A phenylalanine on a helix of the Bacillales RNA polymerase sigma-28 factor sits amid hydrophobic side chains from two helices of a 94-residue minibinder. Elsewhere, the binder's acidic first helix meets a basic patch. Every structure and outcome here is computed, with modelled interfaces rather than experiments deciding each comparison.

Target sequence: MGNEISLIDILKSESEDVIDMIQLSMELEKIKEYIDILDEREKEVIVKRFGLGLDKEKTQREIAKALGISRSYVSRIEKRALMKMFHEFVRAEKEKKAKE

Starting binder: DDDDDDDDDDDPSLFRLALLLLFGAARAIFDPESGRQKERLLVRAARRAGASDPRIRARYIRRIRSILRENGLSEREVRQGISYVRSVLDEAAR

Modelled complex:
Amino acid sequence: MGNEISLIDILKSESEDVIDMIQLSMELEKIKEYIDILDEREKEVIVKRFGLGLDKEKTQREIAKALGISRSYVSRIEKRALMKMFHEFVRAEKEKKAKE
Amino acid sequence: DDDDDDDDDDDPSLFRLALLLLFGAARAIFDPESGRQKERLLVRAARRAGASDPRIRARYIRRIRSILRENGLSEREVRQGISYVRSVLDEAAR
Repeated sequence: MGNEISLIDILKSESEDVIDMIQLSMELEKIKEYIDILDEREKEVIVKRFGLGLDKEKTQREIAKALGISRSYVSRIEKRALMKMFHEFVRAEKEKKAKE
Repeated sequence: DDDDDDDDDDDPSLFRLALLLLFGAARAIFDPESGRQKERLLVRAARRAGASDPRIRARYIRRIRSILRENGLSEREVRQGISYVRSVLDEAAR
């Protein structure tokens, strides 16, 4: 059972922080476009780390416990997943730059 | 080796910061104007994550540099991306 921080709670403190959180969310959404290139285990780890869907974000230790594997193995899966996502991002950016 | 340094990476907010910095470095390389426009946002994100520890900063810079090199970016492009990351982390530590 996860809790979400509401925009109302944030607005009570500082409007500048709310704008930043919206912008950060937009940047993370661009990164999330690359999740579909991951295999099922990689996707499972990344989704839990980001807290996507209804689940709250998790530590590597929590994910390891949930999957019945070592935290070290979770760390390696995570690094591999991020490398795949970033590689695709760079490839797309190079293609975009080449058209200019 | 990675296991010894992973305790700080266990934190979900530091994980998100690492992602934002890595992708921000690439943006600074391929679209410097967009990188400059997002710089203040990344500085604030770094402050919120508490990324002022010099060991965490050094690890982030080292890891990002390695990733940029592995993706076929020139030494000049790598230097440009790392300069951006360092600028963000330095400002966040003020």

All changes are in the binder, and the residues they touch are the target's. Each mutant is compared with the template, the best design so far.

The first mutant is R27L+F30L+L41A+N71T. Binder Arg27 pairs with target Glu27, Phe30 lies against Val90, Glu93, Lys94 and Lys97, Leu41 covers Leu24, and Asn71 hydrogen-bonds to His87. Predicted affinity decreases. The salt bridge and hydrogen bond disappear and Leu30 misses Lys97, so several losses may add up.

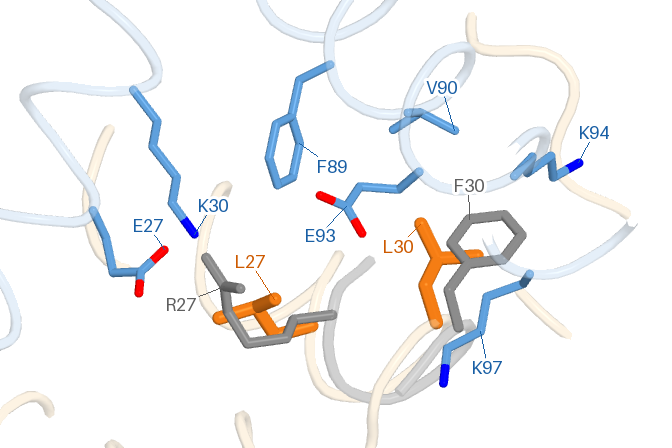
F30L and R27L near target Glu27, Phe89 and Lys97, with old side chains gray, new ones orange and target residues blue. Only one of the repeated predictions is pictured each time, with dashes for its possible hydrogen bonds; the description keeps to bonds found in a majority of the models.

In D11E+L20I+R27L+E70S, the main contacts at stake are binder Leu20 with target Leu24 and Leu28, and the Arg27 salt bridge. Computed binding goes down. Neither Ile20 nor Leu27 keeps a steady partner, which Ser70's new contact with Met83 apparently cannot offset.

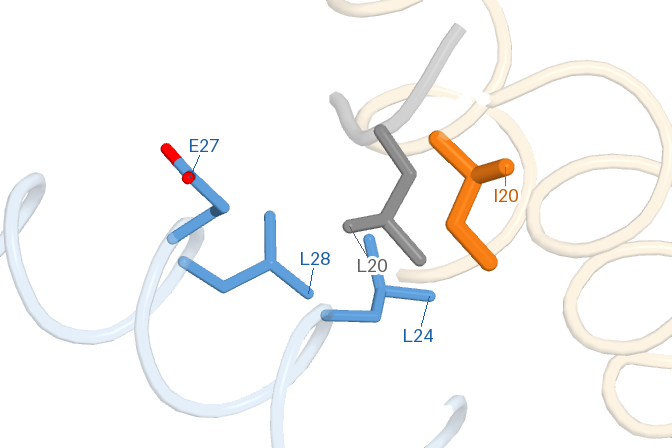
L20I beside target Leu24, Glu27 and Leu28.

D2N+A26D+R44I+I67A alters a free aspartate, Ala26 and Ile67 against target Phe86, and Arg44, which pairs with target Glu16 and Asp20. The predicted effect is negative. Ile44 cannot form salt bridges, Ala67 scarcely reaches the target, and Asp26 puts charge against aromatic rings, all plausible costs.

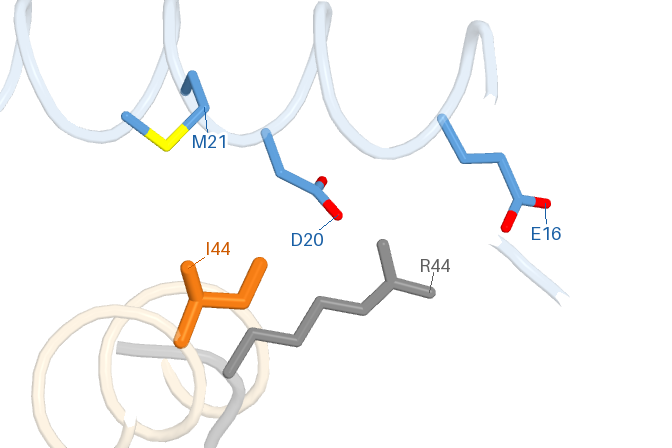
R44I with target Glu16, Asp20 and Met21.

L19I+G72P changes Leu19, nestled against target Ile31, Phe50 and Leu82, and a loop glycine grazing Lys94. Predicted affinity holds steady. Ile19 keeps the same partners, as suits a similar hydrophobe, and Pro72's contact with Val90 brings no net gain.

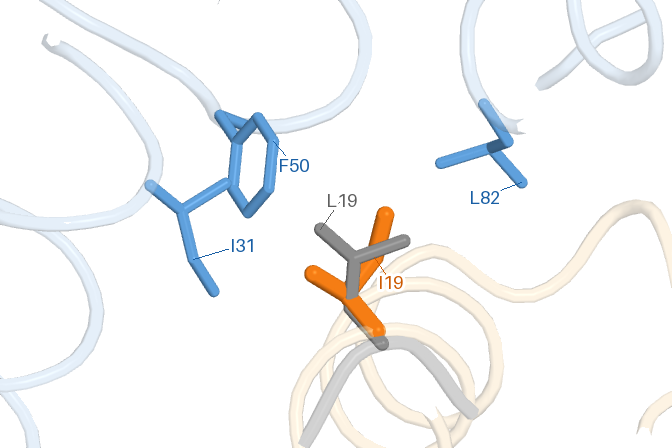
L19I among target Ile31, Phe50 and Leu82.

F30W+A45Y enlarges Phe30, by target Val90 and Lys97, and Ala45, on target Leu24. This mutant is predicted to bind more weakly. Tyr45 adds no partner and Trp30 retains only Val90, suggesting that the larger ring fits poorly.

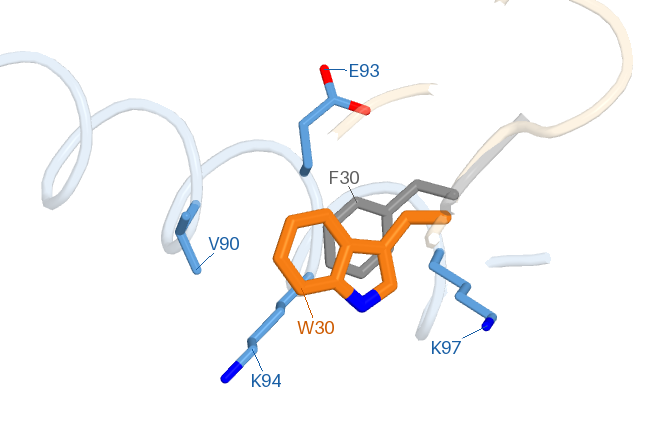
F30W near target Val90, Glu93, Lys94 and Lys97.

R16K+L68K replaces Arg16, paired with target Glu57, and Leu68, on target Phe86. Computed binding is essentially unchanged. Lys16 preserves the salt bridge and also meets Leu28 and Phe50, perhaps balancing the contact lost at position 68.

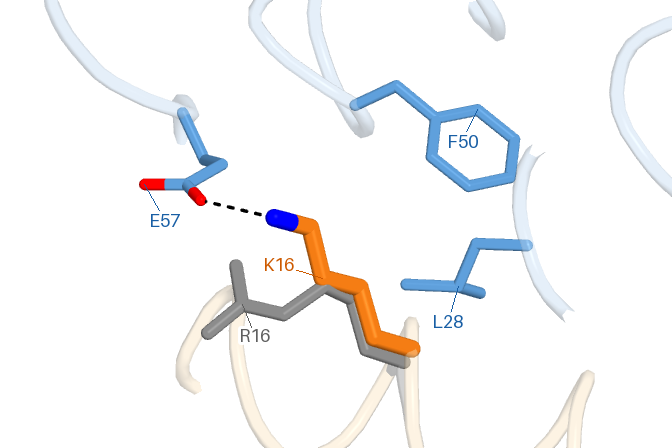
R16K with target Leu28, Phe50 and Glu57.

Next comes D9E+L19A. Asp9 makes a backbone hydrogen bond with target Arg49, while Leu19 touches Ile31, Phe50 and Leu82. Predicted affinity increases greatly, and this mutant becomes the template. Glu9, longer by a methylene, forms salt bridges with target Arg71 and Lys79 and hydrogen bonds with Ser75 and Gln60. Ala19 gives up Ile31. The extra reach is an appealing explanation, but neither change is tested alone.

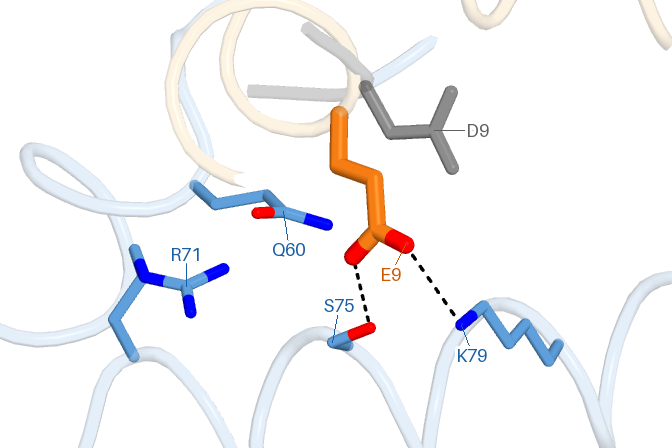
D9E among target Gln60, Arg71, Ser75 and Lys79.

D10N+P12K+A19E+A26V involves Asp10, bonded to target Arg49, Gln60 and Arg61, and Pro12, on the loop from Glu57 to Thr59. Both alanines face hydrophobic surface. The predicted effect is strongly negative. No reliable complex emerges, so the cause is uncertain, though neutralizing Asp10 and placing Glu19 near target Phe50 are suspects.

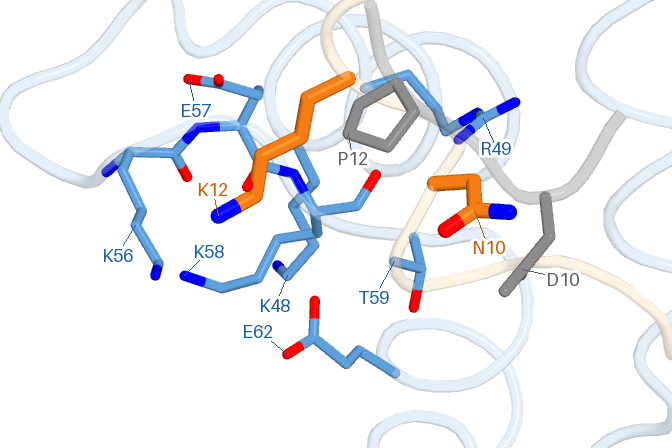
D10N and P12K, laid onto the template's pose, near target Arg49, Glu57, Lys58 and Thr59.

In F15W+R16K+L41A+N71T, Phe15 starts against target Ile46, Arg49, Phe50 and Glu78, Arg16 by Glu57, Leu41 on Leu24, and Asn71 bonded to His87. Computed binding drops sharply. Lys16 keeps its partners, but Trp15 leaves Ile46 and Phe50, Ala41 only skims the target, and Thr71 loses the hydrogen bonds. Poorer packing probably contributes.

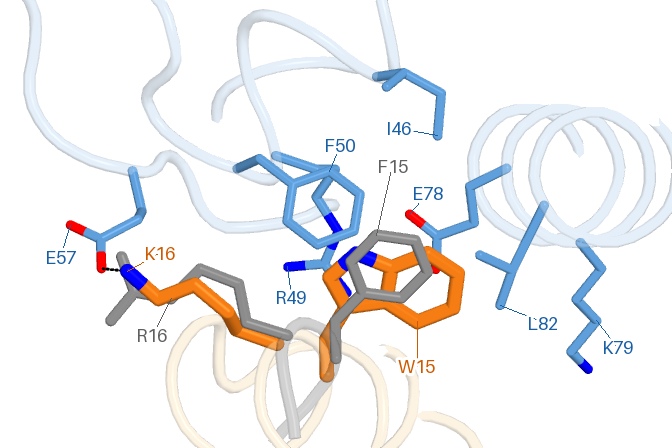
F15W and R16K around target Ile46, Arg49, Phe50 and Glu57.

P12S+L41D replaces the proline on the target loop and the leucine over target Asp20, Gln23 and Leu24. The mutant is predicted to bind far more weakly. Ser12 makes only glancing contact and Asp41 keeps just Gln23. Both swap nonpolar surface for polar groups, and nearby target Asp20 may repel Asp41.

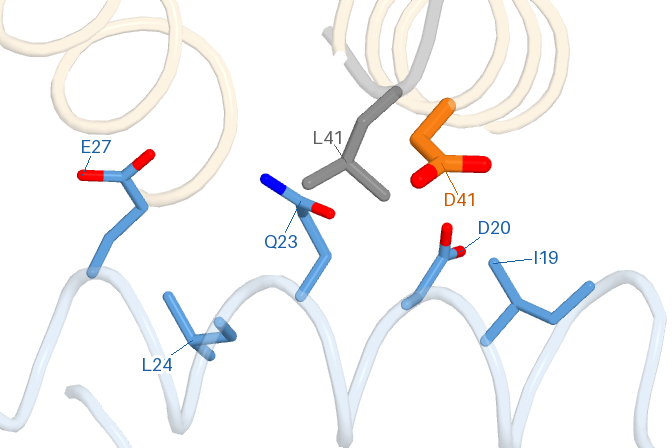
L41D beside target Asp20, Gln23, Leu24 and Glu27.

E9Y+A45G+R48Y+L68F alters Glu9 with its polar network, Ala45 on target Leu24, Arg48 paired with Asp17, and Leu68 on Phe86. The predicted effect is neutral. Tyr9 retains only the Arg49 backbone bond, Tyr48 meets Met21, and Phe68 stays on Phe86. Either the other changes compensate, or Glu9's salt bridges matter less than they appear to.

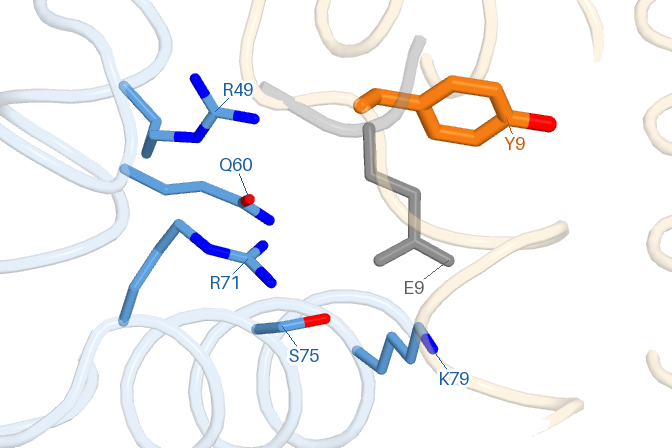
E9Y with target Arg49, Arg71, Ser75 and Lys79.

D6E+R16K conserves both charges, at positions paired with target Arg71 and Glu57 respectively. Predicted affinity stays about level. Lys16 reproduces arginine's contacts, while Glu6 loses its salt bridge, which therefore seems dispensable.

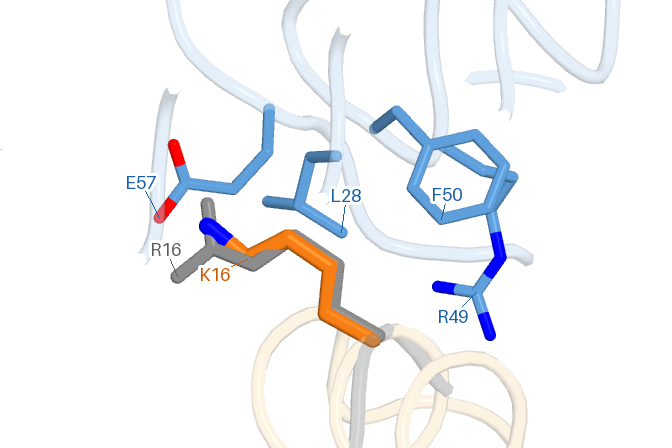
R16K near target Leu28, Arg49, Phe50 and Glu57.

A26E+K38F changes Ala26, against target Phe86 and Phe89, and Lys38, paired with target Glu27. Computed binding goes down steeply. The binder repositions, Glu26 hydrogen-bonds to His87, and Phe38 touches Glu27 without a salt bridge. As with Asp26, the aromatic patch may be a poor home for a carboxylate.

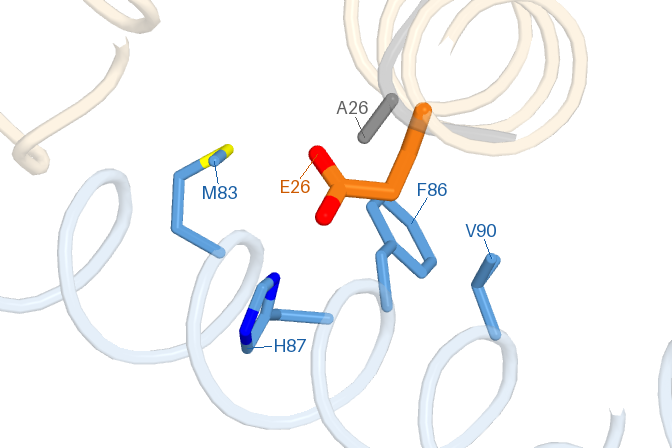
A26E, with the old binder laid onto the new pose, near target Phe86, His87 and Val90.

A26T+R27D+A45L+R48H revisits Ala26 on the two target phenylalanines and Ala45 on Leu24, and replaces arginines paired with Glu27 and Asp17. The mutant is predicted to bind more tightly and becomes the template. Uncharged Thr26 keeps both rings, but the two salt bridges vanish, Asp27 approaches like-charged Glu93, and Leu45 hardly meets Leu24. These contacts do not explain the gain.

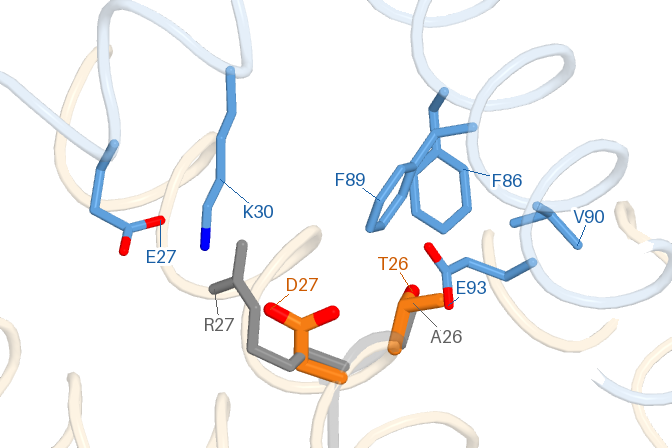
A26T and R27D near target Glu27, Phe86, Phe89 and Glu93.

D6Q+D10Y+F15K+G72D alters the aspartates paired with target Arg71 and Arg61, Phe15 on Phe50, and the glycine near Lys94. Predicted affinity decreases greatly. The binder shifts, Gln6 and Tyr10 have no stable partners, and Lys15 abandons Arg49 and Phe50. Adjacent acidic and aromatic anchors are probably lost together.

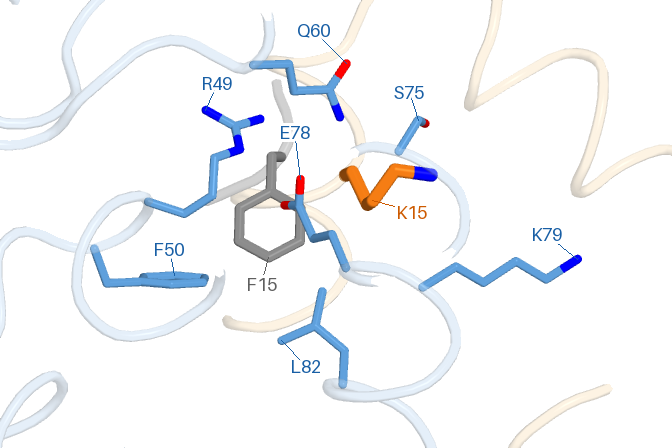
F15K among target Arg49, Phe50, Glu78 and Leu82.

D6Q+D10Y+F23T+L73I replaces the same aspartates, along with Phe23, on target Phe86 and Phe89, and Leu73, which brushes Val90. The predicted effect is again strongly negative. The pose moves, Tyr10 rests on Lys79, and Thr23 loses Phe86. With Phe15 retained here, suspicion grows around Asp10, though it is never changed alone.

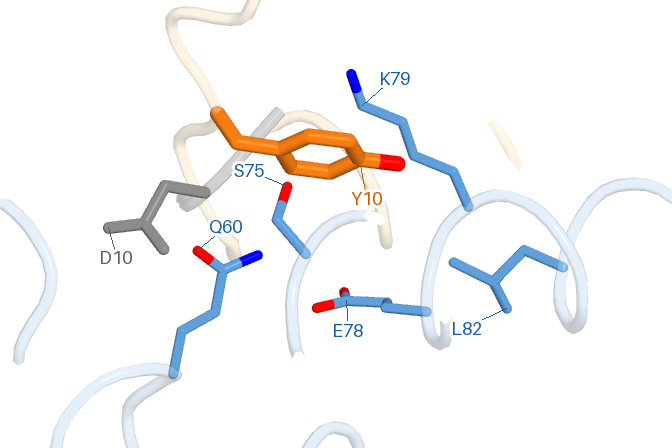
D10Y, with the old binder laid onto the new pose, near target Gln60, Ser75 and Lys79.

F15V+L22I+F30N+L41I changes Phe15 on target Phe50, Leu22 on Phe86, Phe30 along the target's last helix, and Leu41 on Leu24. Computed binding falls substantially. The isoleucines keep their partners, but Val15 loses Arg49 and Phe50 and Asn30 touches only Lys97. Removing the two rings is the likelier cause.

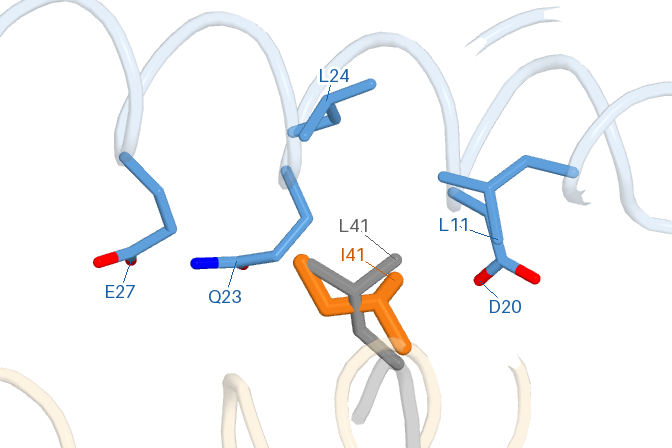
L41I beside target Leu11, Asp20, Gln23 and Leu24.

The best design carries D9E+L19A+A26T+R27D+A45L+R48H. It is predicted to bind far more tightly than the starting binder, with a confidently modelled interface.

Final binder: DDDDDDDDEDDPSLFRLAALLLFGATDAIFDPESGRQKERLLVRLARHAGASDPRIRARYIRRIRSILRENGLSEREVRQGISYVRSVLDEAAR

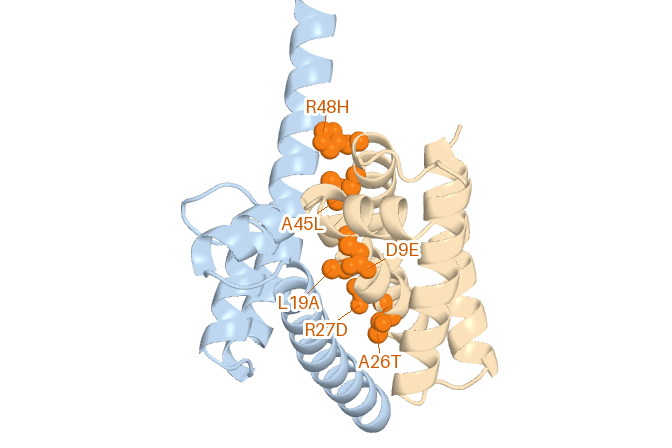
The final complex, with the target pale blue, the binder pale orange and changed side chains as orange spheres.

For this target, the predictions favor an acidic first helix, especially Asp10 at target Gln60 and Arg61, with Pro12 against the neighboring loop. Glu9 with Ala19 is favored as a pair. Hydrophobic contact appears to rest on binder Phe15 at target Phe50, Leu22, Phe23 and Ile67 around Phe86, Phe30 along the last helix, and Leu41 at Leu24. Position 26 suits alanine or threonine, position 16 accepts arginine or lysine opposite target Glu57, Arg44 complements target Glu16 and Asp20, and Asn71 supplies a hydrogen bond to His87.

The models argue against carboxylates at binder positions 19, 26 and 41, and against shrinking or enlarging Phe15 and Phe30. Salt bridges from positions 6, 27 and 48 seem expendable. Because every mutant combines changes, these preferences remain inferences.